Target, a ChsH2 rubredoxin-like zinc ribbon domain-containing protein from Bacillota: MENQNTIKTEDFWNPEHIVEKFWNGLAEGKVLARKCKECGAIEFPPHLACNECGYHETEWVELSGKGTLKSFVFTGILNARLELEDKGLKYVCGEVQLEEGPSINAVILGISKKKGREIEPKLPLPVKPVFYDMGRYTTLFFELDE

Starting design, a 70-residue minibinder: SRQMEILRPHIAIVLAFPDSNDVEDIKELYVIGSEVVSLGKKAIERGEIPEKDIKGVLSAAEIHASPLNQ

Here is the predicted structure of the unmutated complex.
Amino acid sequence: MENQNTIKTEDFWNPEHIVEKFWNGLAEGKVLARKCKECGAIEFPPHLACNECGYHETEWVELSGKGTLKSFVFTGILNARLELEDKGLKYVCGEVQLEEGPSINAVILGISKKKGREIEPKLPLPVKPVFYDMGRYTTLFFELDE
Amino acid sequence: SRQMEILRPHIAIVLAFPDSNDVEDIKELYVIGSEVVSLGKKAIERGEIPEKDIKGVLSAAEIHASPLNQ
Repeated sequence: MENQNTIKTEDFWNPEHIVEKFWNGLAEGKVLARKCKECGAIEFPPHLACNECGYHETEWVELSGKGTLKSFVFTGILNARLELEDKGLKYVCGEVQLEEGPSINAVILGISKKKGREIEPKLPLPVKPVFYDMGRYTTLFFELDE
Repeated sequence: SRQMEILRPHIAIVLAFPDSNDVEDIKELYVIGSEVVSLGKKAIERGEIPEKDIKGVLSAAEIHASPLNQ
């Protein structure tokens, strides 16, 4: 971890196994999270321990990836995701409430500025996952579930 | 607390990698950064650490966790 070329940690504080499984899951079209064995809280992205109650045991669960778009912002020049801009994709950055509980900020594809103005008064709206191939890895985006 | 035990070593990771084009670093920092944001905010809420002591770490972690940086 002290080395800029390699990220390593030791012992039970090592997140490498969680990180690897999470991203491999996305490459397989799976939204993997961890659920606390004590309080049942679902952590997405997955964490080593429960952030709600502090319990040390969590377990893998697969989420549906379905949720609702609660709010969004248009991206500007300084905060745009350049790879998506280069591909000519339309998108916004929005708050997605997953149906299993977690809330995240994510890219929502298919929303031009015109469409964004049309849907904003209709929020919240359903979204579904998009397992998007960035070329070097697969990431989780969303789109309106129309 | 258990959350503080997890938080402390992850702070060092977040601060050591201010920028990276390496895919493995991007993947790790997204997961670690999102955990630091969540745990750090809860630690402030619980009074376990003053906000002023962790504000810079939270700012760095939020960059790693941003959907615009993956």

The site combines a hydrophobic stretch of the target (F12, W13, P15, V19, F22, W23) with its loop from P45 to H56. Binder helix 1 lies against target W13, L48 and G54, while helix 2 runs from W23 past P45 to N51. The binder's tail reaches target N79, R81, N105 and A106. All structures and outcomes here are computational predictions, and none has been measured.

## Variant 1: P9->R, E48->D

Neither P9 in binder helix 1 nor E48 in a binder loop makes steady contact with the target. The variant ranks better and becomes the parent. R9 lies against target W13, binder I6 picks up L48, and binder Q3 hydrogen-bonds to the backbone of C50 and N51. D48 stays out of the interface. Arginine suits an aromatic face, and removing proline may regularize the helix, though neither substitution is tested alone.

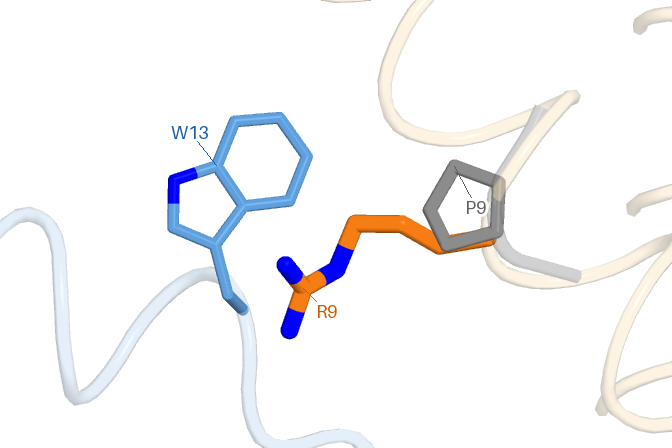
P9->R beside target W13, with the old side chain gray, the new one orange and target residues blue. Dashes in these pictures mark polar contacts in a single prediction; the description keeps to bonds found in a majority of the models.

## Variant 2: Q3->D, K27->R

Binder Q3 has those backbone hydrogen bonds and touches target G54. In helix 2, K27 rests on target W23 and Y137, with a backbone hydrogen bond to W23. The pair ranks far worse, and no reliable pose emerges. Aspartate lacks glutamine's reach and hydrogen-bond donor, but either change could be responsible.

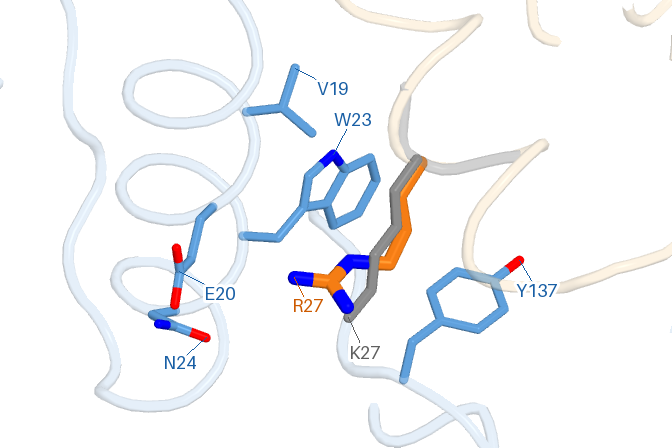
K27->R with target V19, E20, W23, N24 and Y137.

## Variant 3: E5->K, P67->K

E5 in helix 1 touches target W13, while P67 in the tail sits on target N105 and A106 and makes a backbone hydrogen bond to R81. Predicted affinity decreases sharply. K5 still meets W13, but K67 has no lasting contact, and binder L68 and Q70 settle against W23 and R81, respectively. Proline's rigid ring may have held the tail in place, although the charge reversal could also matter.

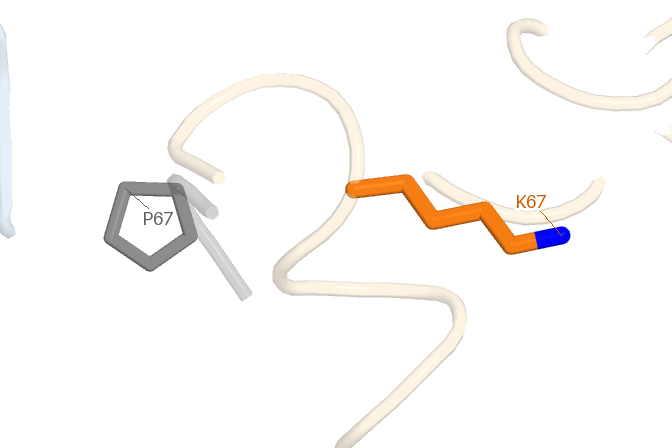
P67->K, with the old binder laid onto the new pose and no target residue close enough to draw.

## Variant 4: R2->Y, K27->A

In the parent, R2 only grazes target T9 and W13, and K27 spans W23 and Y137. This variant ranks much lower. Y2 nestles against target F12, W13 and H56, while A27 keeps its W23 contacts but loses Y137. The long lysine chain may be worth more than the added aromatic packing.

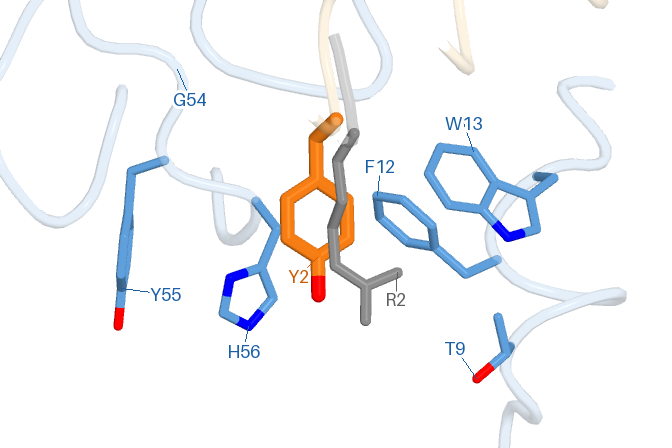
R2->Y among target T9, F12, W13, G54, Y55 and H56.

## Variant 5: V31->I

V31, in helix 2, contacts target V19 and F22. With isoleucine the modelled interaction gets stronger, and this becomes the parent. I31 keeps both partners and also reaches target P46, although binder I6 loses A49. The extra carbon probably fills spare room in this hydrophobic patch while preserving the branched shape.

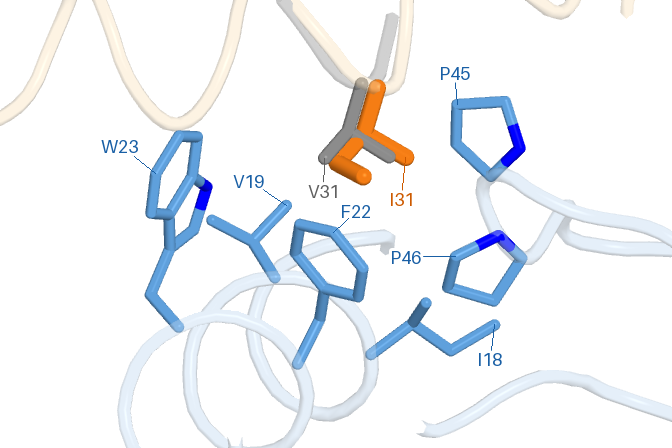
V31->I among target I18, V19, F22, W23, P45 and P46.

## Variant 6: R9->W, Y30->V

Binder R9 lies on target W13, and Y30 in helix 2 covers target F22, W23 and P45. The result ranks far worse. W9 retains W13, but V30 reaches only W23. The pose shifts, separating binder E35 from target N51 and binder P67 from N105. Valine is probably too small to replace the ring, though W9 may contribute.

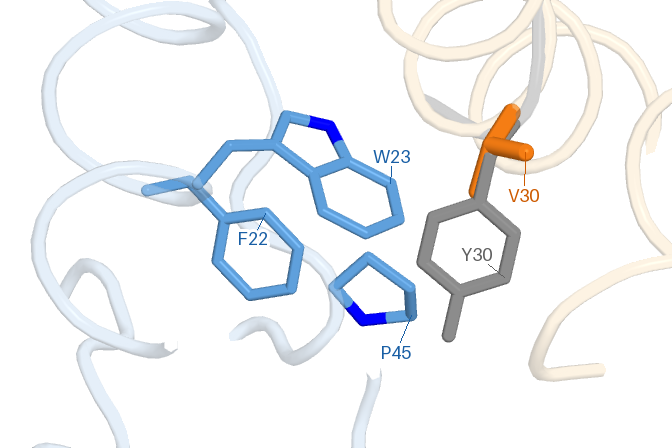
Y30->V with target F22, W23 and P45.

## Variant 7: L39->F

L39, further along helix 2, leans on target N51. Phenylalanine ranks lower. It adds target H47, and binder S38 gains a backbone hydrogen bond to N51. However, the hydrogen bonds from binder Q3 to C50 and N51, and from binder S34 to H47, disappear. The bulkier ring seems to disturb the polar contacts around this loop.

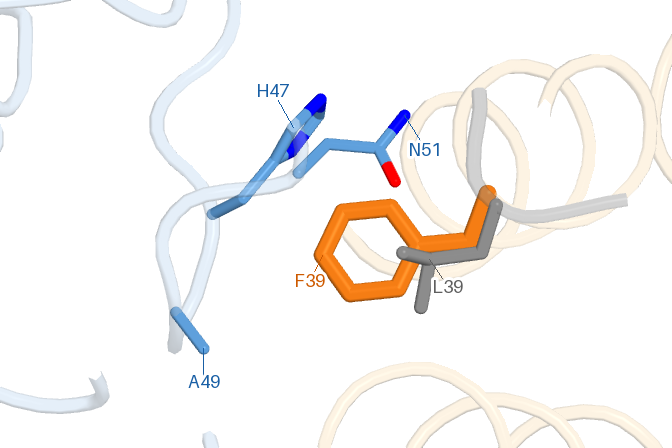
L39->F beside target H47, A49 and N51.

## Variant 8: S34->R, L39->E

S34 in helix 2 sits against target P45 and hydrogen-bonds to H47, while L39 touches N51. The variant ranks far lower, with no dependable placement of the binder. Arginine may not fit the serine's space, and glutamate puts charge where leucine packed, but without a pose both explanations are guesses.

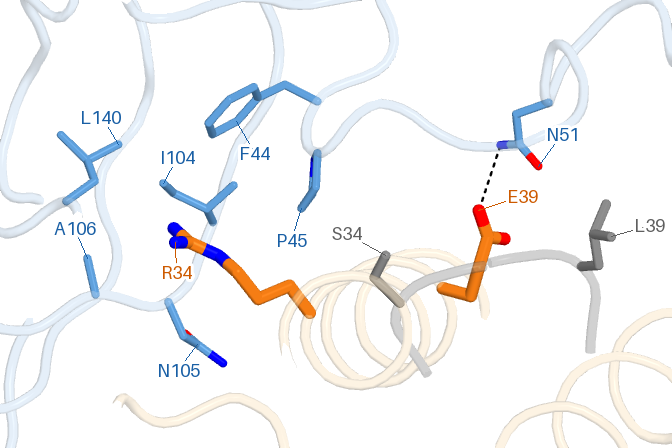
S34->R and L39->E with target F44, P45, N51, I104, N105, A106 and L140.

## Variant 9: R9->A, E35->H

R9 contacts target W13. E35 in helix 2 fits against target H47, L48 and N51, hydrogen-bonding to N51 and the L48 backbone. Predicted affinity decreases. H35 keeps H47 and the N51 bond but gives up L48, and A9 falls short of W13. Helix 1 also loses its E5 and H10 contacts and Q3's bond to target C50. Both substitutions plausibly loosen the fit.

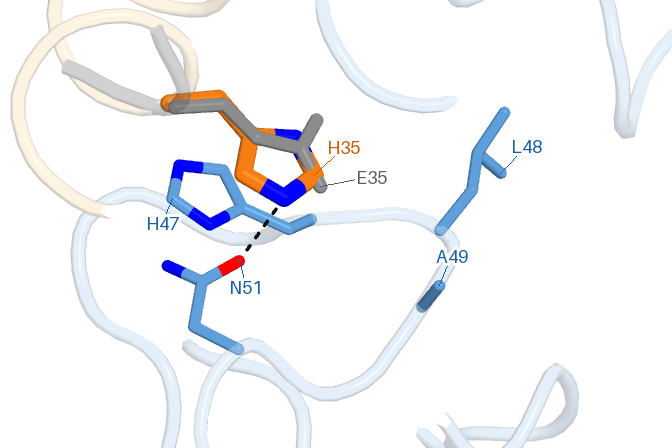
E35->H beside target H47, L48, A49 and N51.

## Variant 10: I32->T

I32 in helix 2 rests on target P15. The modelled interaction gets much weaker with threonine. T32 scarcely reaches P15, and on target N51, binder E35 loses its hydrogen bond and S38 its packing. A smaller, polar side chain is a poor partner for a proline ring, and the loss suggests that this contact helps seat the helix.

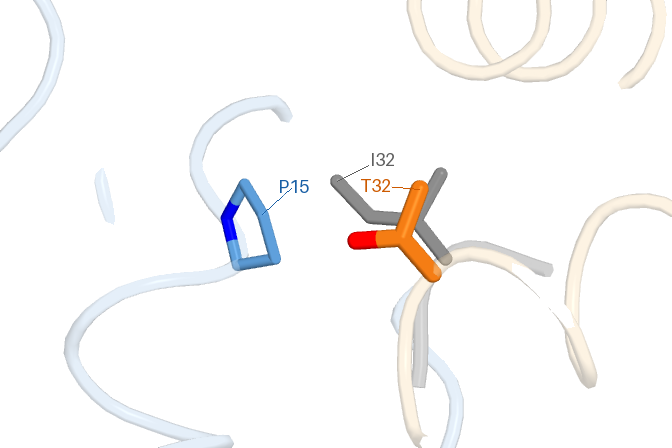
I32->T beside target P15.

## Variant 11: I6->V, S34->A

I6 in helix 1 fits among target F12, W13 and L48, and S34 contacts P45 and H47. Together the substitutions rank far worse. V6 retains only W13, and A34 keeps P45 but has no hydroxyl for H47. Binder H10 and E35 also release target L48, although binder N21 gains a hydrogen bond to R136. Either truncation could undermine the grip on the target loop.

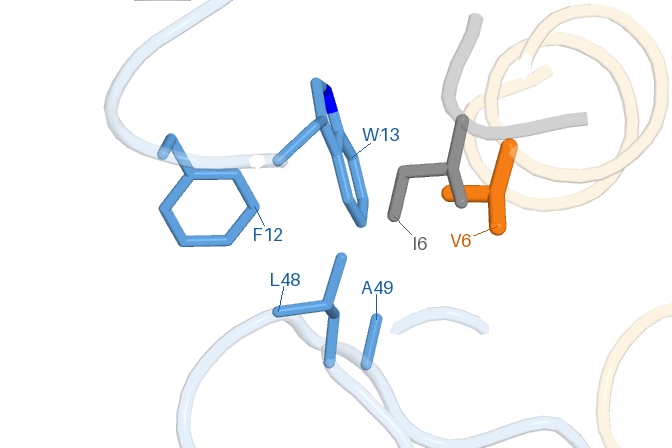
I6->V among target F12, W13, L48 and A49.

## Variant 12: R9->V, E35->T

R9 again starts on target W13, and E35 on H47, L48 and N51. Here predicted affinity drops steeply. V9 still touches W13, but T35 merely brushes H47 and L48. Binder I6 regains target A49, while E5 leaves W13 and the Q3 and S34 bonds to C50 and H47 break. Threonine is probably too short for glutamate's role, and both new residues are poor helix formers.

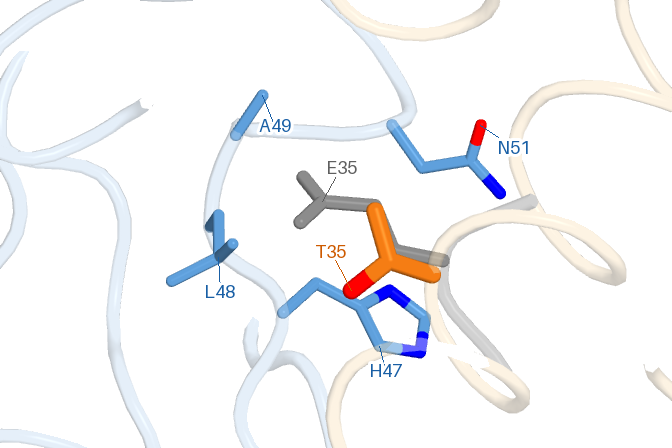
E35->T with target H47, L48, A49 and N51.

## Variant 13: F17->K, E28->L

F17, in a binder loop, has no consistent target partner, and E28 in helix 2 only skims target P15 and V19. The variant ranks higher and is the new parent. L28 packs against P15, while K17 remains off the interface. Replacing a carboxylate with a hydrocarbon beside this nonpolar surface is the likelier explanation, though an indirect effect of K17 is possible.

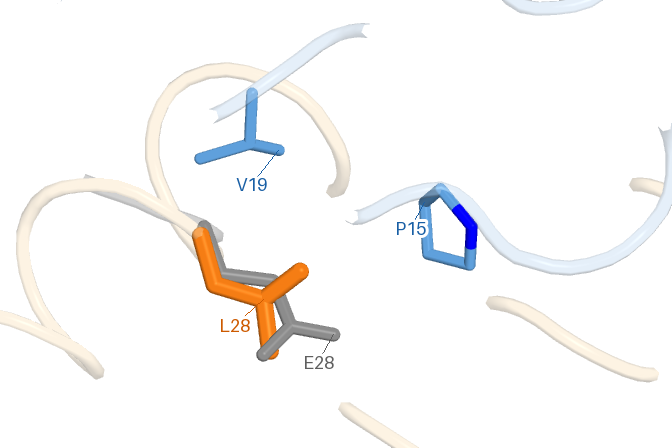
E28->L beside target P15 and V19.

## Variant 14: E35->W, N69->W

Binder E35 now also hydrogen-bonds to the backbone of target A49, and N69 in the tail hardly touches R81. The modelled interaction weakens greatly. W35 contacts target P15, I18, P46 and H47 and bonds to the P46 backbone, abandoning L48, A49 and N51. W69 gains packing and a backbone hydrogen bond with R81. Meanwhile binder I6 and H10 lose L48, and L28 loses P15. The new aromatic contacts apparently cannot replace those disrupted.

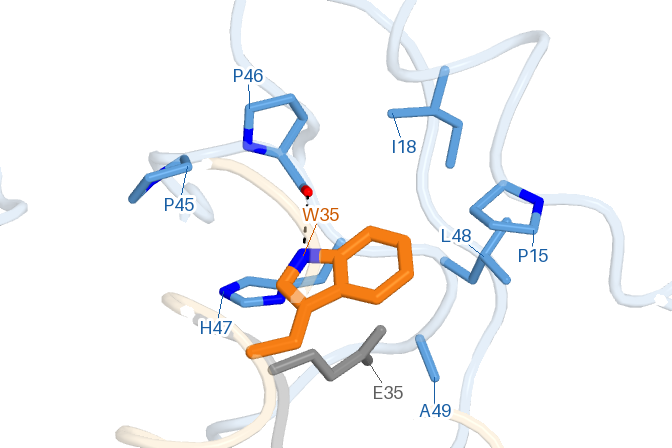
E35->W among target P15, I18, P45, P46, H47, L48 and A49.

## Variant 15: K27->D, E35->N

Binder K27 lies along target W23 and Y137, and E35 engages the loop from H47 to N51. This combination ranks much worse and yields no trustworthy pose. Both side chains are shorter, and each position changes charge, so either could have lost its fit.

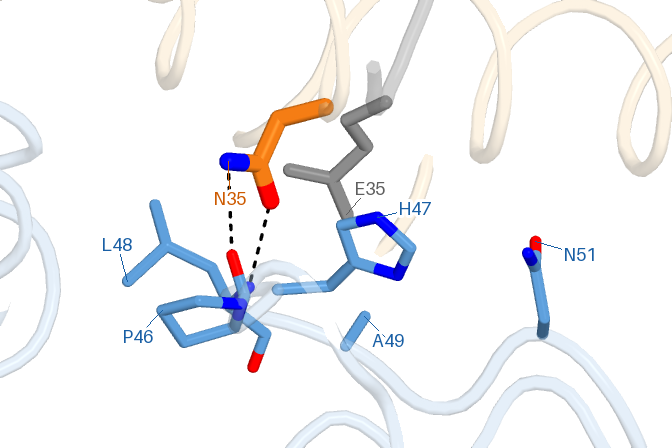
E35->N with target P46, H47, L48, A49 and N51.

## Variant 16: Q70->H

Q70, the binder's last residue, has only glancing contact with target Y137. Histidine ranks about the same, so the parent stays. H70 makes backbone hydrogen bonds with target R81, Y137 and T139, but such bonds at a presumably mobile chain end may be worth little.

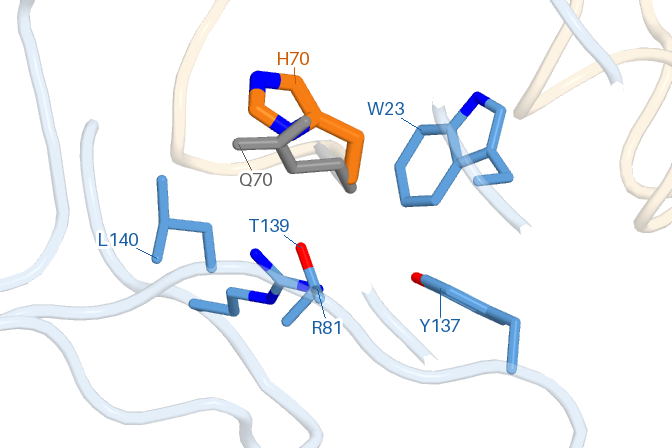
Q70->H near target W23, R81, Y137, T139 and L140.

## What the target wants

The best design is variant 13, carrying P9->R, F17->K, E28->L, V31->I and E48->D. It ranks far better than the start, and its interface is predicted with confidence.

Final sequence: SRQMEILRRHIAIVLAKPDSNDVEDIKLLYIIGSEVVSLGKKAIERGDIPEKDIKGVLSAAEIHASPLNQ

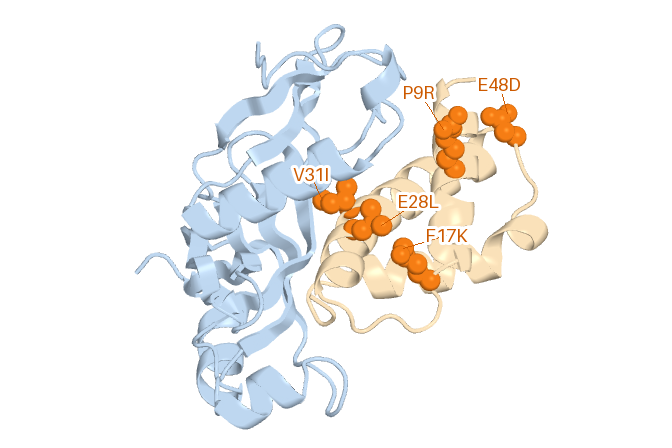
The final complex, with the target pale blue, the binder pale orange and side chains that differ from the start as orange spheres.

The predictions favor hydrophobic packing along binder helix 2. The clearest evidence, from single substitutions, is for isoleucine at 31 against target V19, F22 and P46, isoleucine at 32 against P15, and leucine over phenylalanine at 39. Paired changes also point to leucine at 28, an aromatic ring at 30 and lysine at 27 across target W23 and Y137. Helix 1 appears best served by I6 and R9 around target W13, and the tail by P67.

The target loop from H47 to N51 seems to want precisely placed polar partners: binder Q3, S34 and especially E35, whose carboxylate can accept backbone hydrogen bonds. Every variant replacing E35 ranks lower, although each carries a second substitution. The models argue against trimming well-packed side chains, and against adding bulk that gains contacts at the expense of this loop's hydrogen bonds.